The target is a non-specific lipid-transfer protein from the Solanaceae.

Target sequence: MAKILIALFALSLILGQTNADIQCSDVISKVSSCEGYLLGKVAAPSPNCCFGLQDLAKVADDSQPDRQTICQCFKAAMQTFPVDFQKAKQLPQICHFKSTIPIEPNVDCSK

Starting nanobody, numbered sequentially along the chain: QVQLQESGGGLVQPGGSLRLSCAASGSISSFAWLGWYRQPPGKQREWVATIFSDGGIRYADSVKGRFAISRDNAKNTVYLQMNDLKPEDTAVYYCNAFKGLELSWGQGTQVTVSS

Backbone model:
Amino acid sequence: MAKILIALFALSLILGQTNADIQCSDVISKVSSCEGYLLGKVAAPSPNCCFGLQDLAKVADDSQPDRQTICQCFKAAMQTFPVDFQKAKQLPQICHFKSTIPIEPNVDCSK
Amino acid sequence: QVQLQESGGGLVQPGGSLRLSCAASGSISSFAWLGWYRQPPGKQREWVATIFSDGGIRYADSVKGRFAISRDNAKNTVYLQMNDLKPEDTAVYYCNAFKGLELSWGQGTQVTVSS
């Protein structure tokens, strides 16, 4: 019994590494404070915008499936909303995070 | 892949109203967002309105206060109530949805505002 439960627990940890945990609703929630900056209504991102982007950058760095989900969510958002792409491309420098996901409407998320 | 079908377009005089409907082939309660876009004659598609999974709603500045997006989860349908219509609202209106990491678009419905 105990050896089987230990084996099942270990297998679930391994399998958990292959699935995305983040959902696009979480991504949108974390960057909702960026709306004014990305739509050209304010000149600089708020602190909460930068914190949300830093959280997503860490999630993307820690998990390839989550990175794929974040990328697809950003791609869909850039194709859906009137995002200022030039301002969006400045966010990694302004908010001090490493961008592993290109901020482009035609990004290839399979990389 | 979710299938989306718009209806309710037509010819209306300035100041009039129309209600667009967008029927989805599956449950809309699990979408990350649902919304409306439009393409005016000879112009690129432009965003109109979005409703997010948490109930948050956003509008383009050009329609704010005149248009209202809503949904009926039981009917898997999204609505766009368009009031105080103007000639510049003339366009093909498309609904869209983001579900399952796929962005889906409807076929479009024509709205023409002309005296």

All structures and changes in binding described here are predicted, not measured.

The first candidate is F52Y+L103F. The binder's Phe52, in CDR2, rests against the target's Ile28 and Phe81, while Leu103, in CDR3, only grazes target Ala76, Gln79 and Thr80. The pair is predicted to harm binding, so the starting design remains the reference, the best design so far. No reliable pose emerges. Either the added hydroxyl or the bulkier residue at 103 could be responsible.

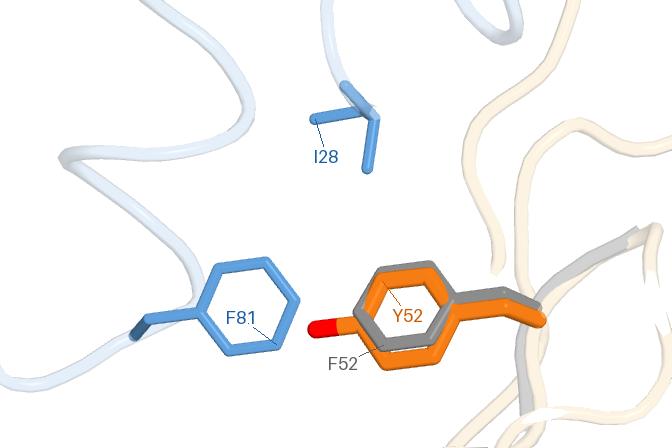
F52Y overlaid on the reference pose near target Ile28 and Phe81, with the old side chain gray, the new one orange and target residues blue. In every panel, a dashed line is a polar contact in that particular model; the description keeps to bonds found in a majority of the models.

W33L changes a CDR1 tryptophan that spreads across the target's Cys24, Ile28, Ala76, Ala77, Thr80 and Phe81. Predicted binding worsens, and the mutation is dropped. The complex has no trustworthy pose, probably because leucine, though hydrophobic, cannot cover as much surface as the broad indole ring.

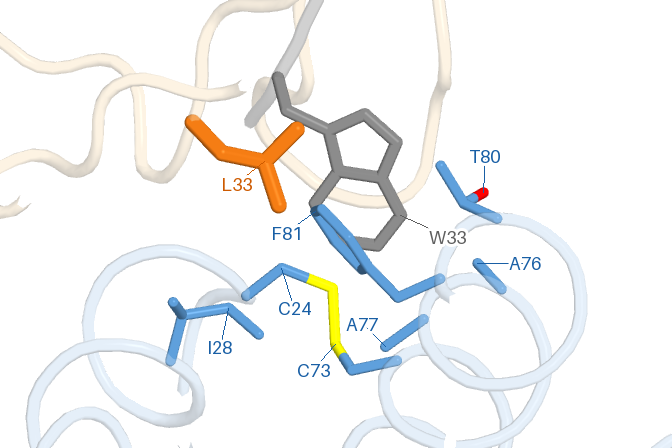
W33L among target Cys24, Ile28, Cys73, Ala76, Ala77, Thr80 and Phe81.

Next door in CDR1, A32V replaces an alanine that touches the target's Cys24. With it in place, modelled binding is stronger, and this becomes the reference. Val32 keeps the contact with Cys24, while the binder's Trp33 gives up its own. Valine's extra methyl groups likely fill the space beside this nonpolar residue more snugly.

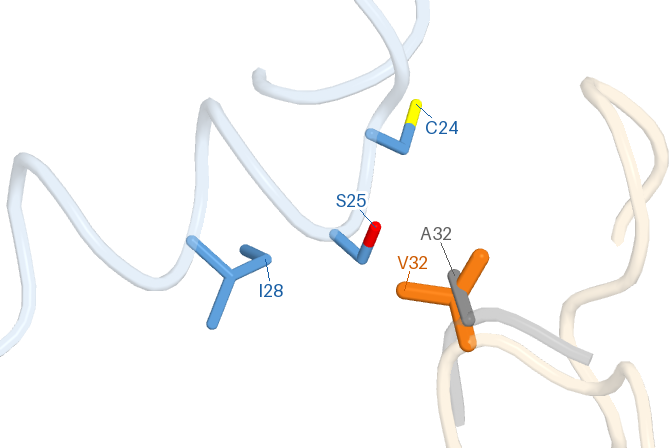
A32V beside target Cys24, Ser25 and Ile28.

L103G removes the CDR3 side chain that brushes target Ala76, Gln79 and Thr80. The computed effect on binding is harmful, so leucine stays. Gly103 makes no lasting contact, and the binder's Phe98 loses touch with target Cys73. Even a peripheral side chain may help steady the loop.

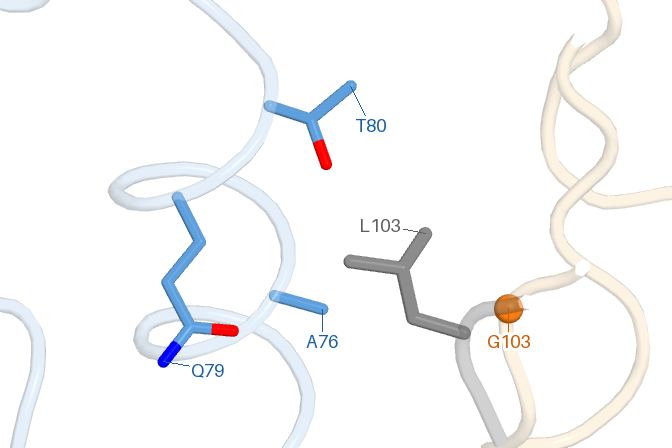
L103G near target Ala76, Gln79 and Thr80.

Also in CDR3, L101G takes away a leucine that leans on the target's Thr69 in the current reference. Predicted binding worsens sharply, and the candidate is set aside. It has no dependable pose, perhaps because glycine both removes a packing surface and loosens the backbone.

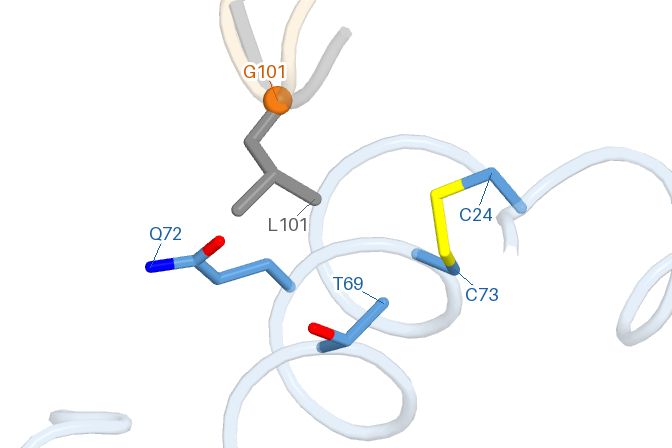
L101G with target Cys24, Thr69, Gln72 and Cys73.

L101T swaps that same leucine, next to target Thr69, for threonine. Binding is predicted to be stronger than for the reference, and the mutation is carried forward. Thr101 packs against the target's Gln72 instead. A short, branched, partly polar side chain may suit this polar stretch of helix better than leucine does.

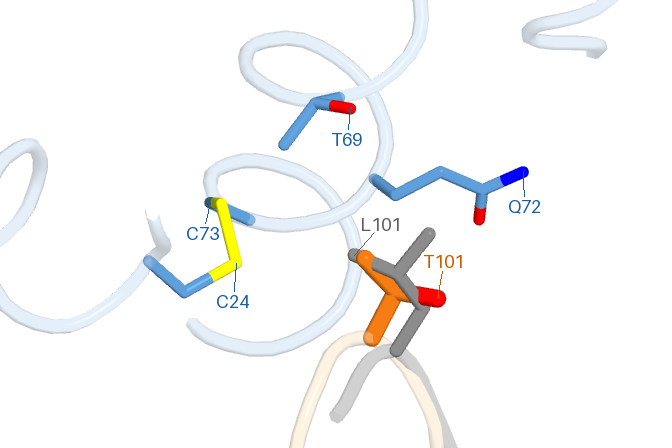
L101T with target Cys24, Thr69, Gln72 and Cys73.

T101S trims a methyl group from the threonine lying against target Gln72. This is predicted to be very harmful to binding, and Thr101 is kept. The pose becomes uncertain. Serine retains the hydroxyl, so the results at this position suggest that some nonpolar bulk is needed and polarity alone is not enough.

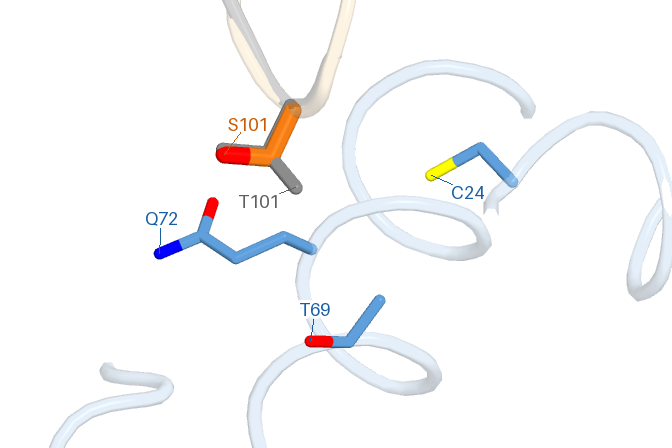
T101S near target Cys24, Thr69 and Gln72.

F52Y+F98L alters two of the binder's aromatic rings: Phe52, against target Ile28 and Phe81, and CDR3's Phe98, against target Cys24, Cys73 and Ala76. Modelled binding worsens, and neither mutation is adopted here. Tyr52 keeps both partners, while Leu98 keeps Cys24 and Ala76 but loses Cys73. The binder's Asn96 gains a hydrogen bond to target Thr80, and its Thr101 reaches Cys24. These mixed changes do not clearly explain the decline.

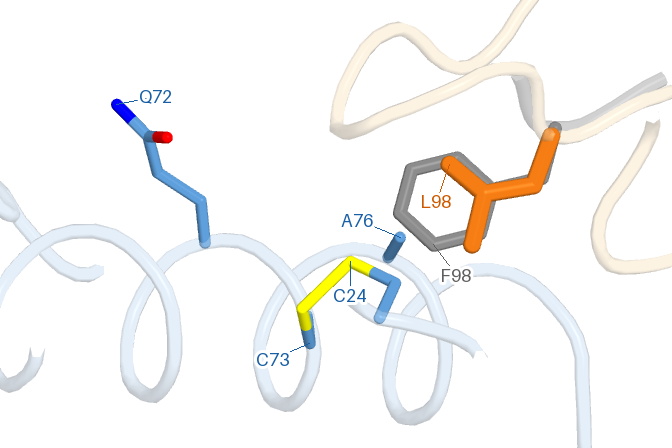
F98L with target Cys24, Gln72, Cys73 and Ala76.

V32R puts arginine where the binder's valine meets target Cys24. Predicted binding is far weaker than for the reference, so valine stays. No convincing pose is found. A long, charged side chain probably fits poorly in a spot that favors compact nonpolar packing.

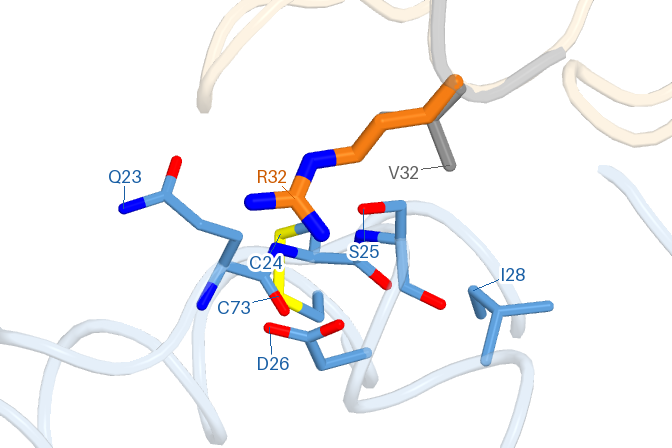
V32R overlaid on the reference pose, with target Gln23, Cys24, Ser25, Asp26, Ile28 and Cys73.

S53I+F98L combines a mutation at CDR2's Ser53, which skims target Ser25, with the replacement of Phe98, which lies on target Cys24, Cys73 and Ala76. The pair is predicted to benefit binding, and both enter the reference. Ile53 still only skims Ser25, and Leu98 packs against Cys24 and Ala76. New hydrogen bonds join the binder's Tyr37 to the backbone of target Phe81, and its Asn96 to target Thr80.

A small shift in how the binder sits may be behind the gain. F98L has now appeared in both a losing and a winning pair, so its partner seems to matter, but neither mutation here can be credited alone.

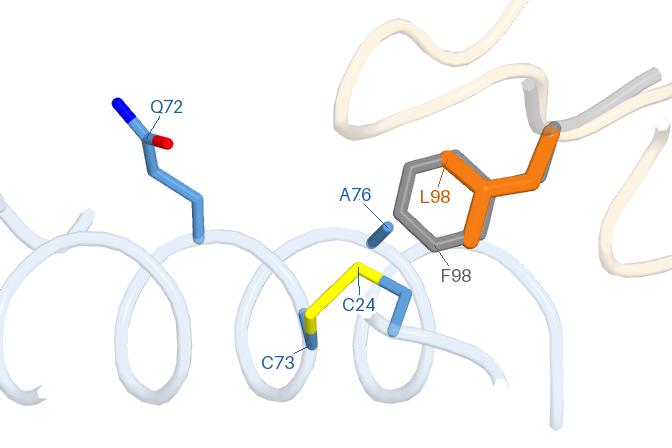
F98L beside target Cys24, Gln72, Cys73 and Ala76.

L98D exchanges the leucine resting on target Cys24 and Ala76 for aspartate. Computed binding worsens greatly, and Leu98 remains. The candidate lacks a credible pose. Aspartate would likely have to shed water against a nonpolar patch with no positive charge to compensate, a cost that neither phenylalanine nor leucine pays.

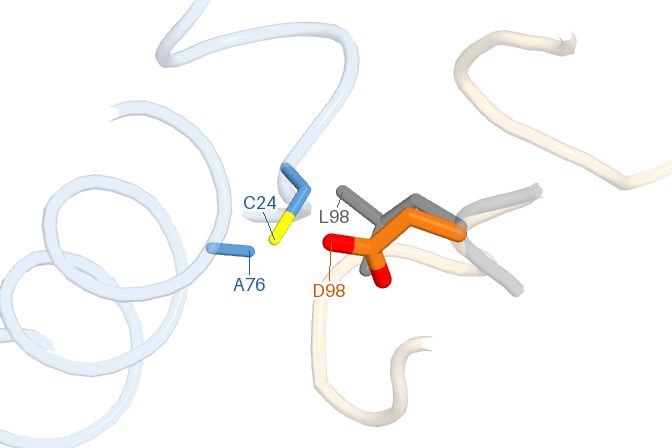
L98D overlaid on the reference pose beside target Cys24 and Ala76.

V32A returns the binder residue touching target Cys24 to its original alanine. With it in place, binding is expected to be much weaker, and the reference is unchanged. Ala32 makes only glancing contact with target Cys24, Ser25 and Ile28. The binder's Tyr37 loses its hydrogen bond to the Phe81 backbone, although its Thr101 picks up target Thr69. Valine's bulk appears to help seat the wider interface.

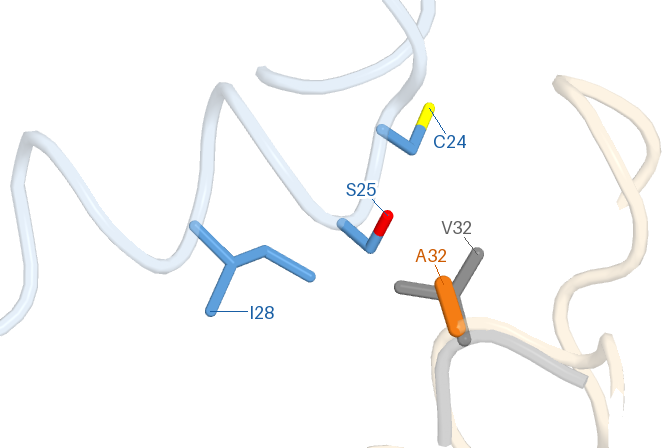
V32A beside target Cys24, Ser25 and Ile28.

L34T changes a CDR1 leucine that has no persistent contact with the target. For predicted binding it is inconsequential, and it is not carried forward. Thr34 makes no regular contact either, which probably explains why so little changes.

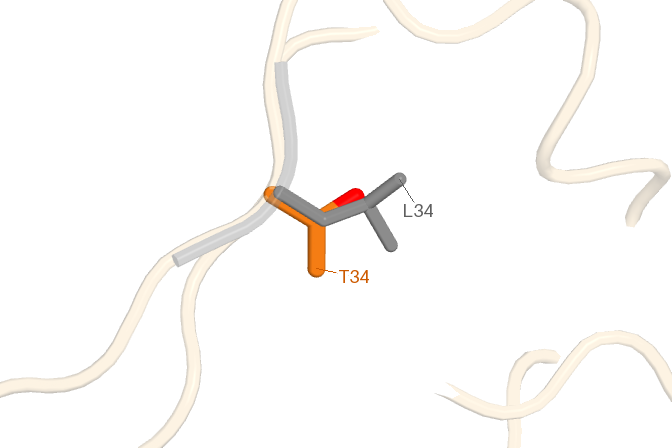
L34T, with no target residue close enough to be drawn.

W33S replaces the tryptophan covering target Ile28, Ala76, Ala77, Thr80 and Phe81 with a small polar residue. Modelled binding worsens drastically, so Trp33 stays. Once again there is no reliable pose. Together with the leucine result, this suggests that the patch needs a large, flat hydrophobic partner.

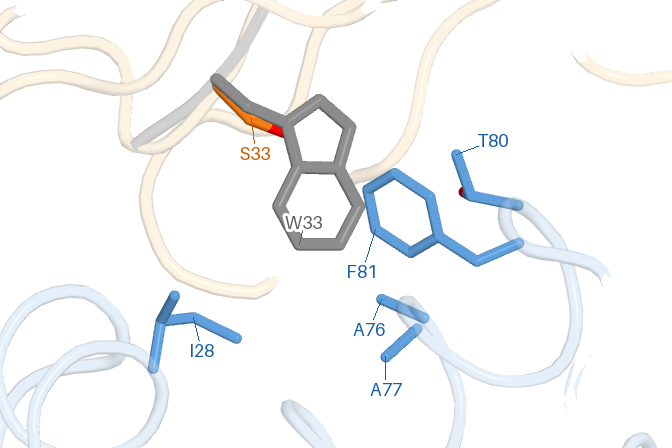
W33S overlaid on the reference pose, with target Ile28, Ala76, Ala77, Thr80 and Phe81.

L103N changes the CDR3 leucine, which by now packs against target Ala76. Predicted binding is stronger than for the reference, and the candidate takes its place. Asn103 keeps the Ala76 contact and adds a hydrogen bond to target Thr80. Meanwhile, the binder's Asn96 loses its bond to Thr80, and its Tyr37 loses the one to the Phe81 backbone. The likely advantage is a side chain that both packs and hydrogen bonds, which neither leucine nor glycine offers.

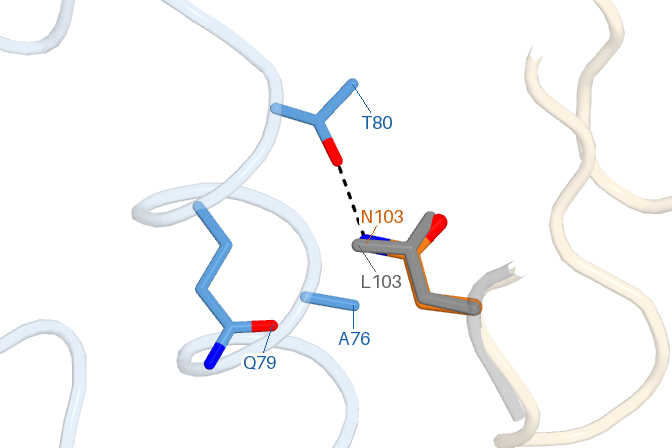
L103N near target Ala76, Gln79 and Thr80.

G100H adds a side chain to a CDR3 glycine that just brushes target Cys24. The computed effect on binding is negligible, and glycine is retained. His100 makes the same faint contact, so its ring seems to find little to engage.

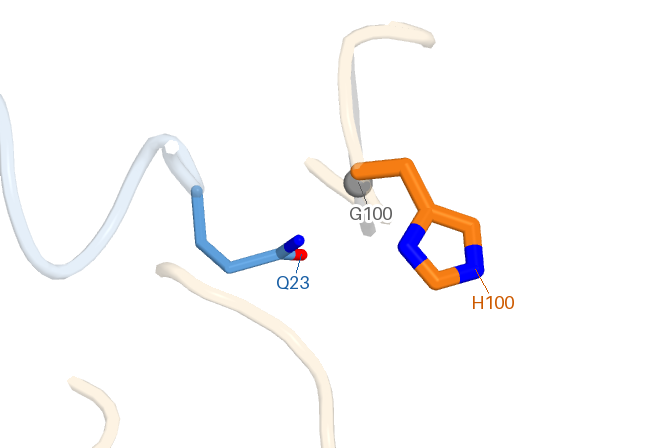
G100H near target Gln23.

The best design carries A32V+S53I+F98L+L101T+L103N. It is predicted to bind far better than the starting nanobody, and its interface is modelled with confidence.

Final sequence: QVQLQESGGGLVQPGGSLRLSCAASGSISSFVWLGWYRQPPGKQREWVATIFIDGGIRYADSVKGRFAISRDNAKNTVYLQMNDLKPEDTAVYYCNALKGTENSWGQGTQVTVSS

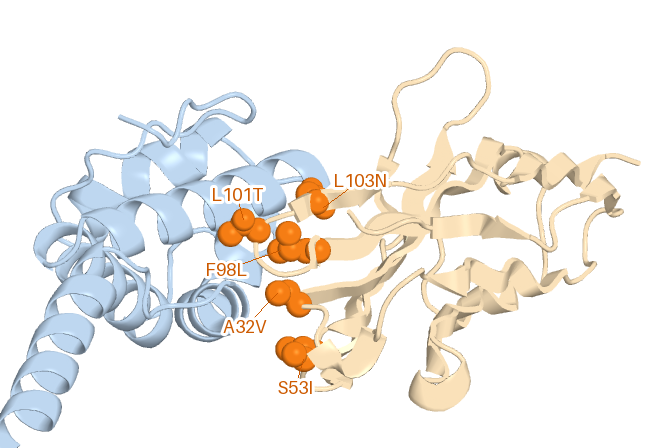
The final complex, with the target pale blue, the binder pale orange and side chains that differ from the start shown as orange spheres.

The predictions favor a binder that covers the target's largely nonpolar surface around Cys24, Ile28, Ala76, Ala77, Thr80 and Phe81. Binder position 33 calls for tryptophan's broad ring, position 32 for a compact hydrophobe such as valine, and position 98 for a nonpolar residue such as leucine. The binder's Phe52, Thr50 and Trp47 surround target Phe81. Tyrosine at 52 appears only in losing pairs and is never tested alone, while isoleucine at 53 appears only alongside F98L.

At the edge of this patch, the predictions favor modest polar side chains that still pack: Thr101 against target Gln72, and Asn103 against target Ala76 with a hydrogen bond to Thr80. The binder's Tyr37 also bonds to the Thr80 backbone, and its Arg58 and Asp61 form salt bridges with target Glu35 and Lys41, though no candidate tests these. The single substitutions at 34 and 100 make little difference. What the predictions disfavor is charge at 32 or 98, a smaller residue at 33, alanine at 32, glycine or serine at 101, and glycine at 103.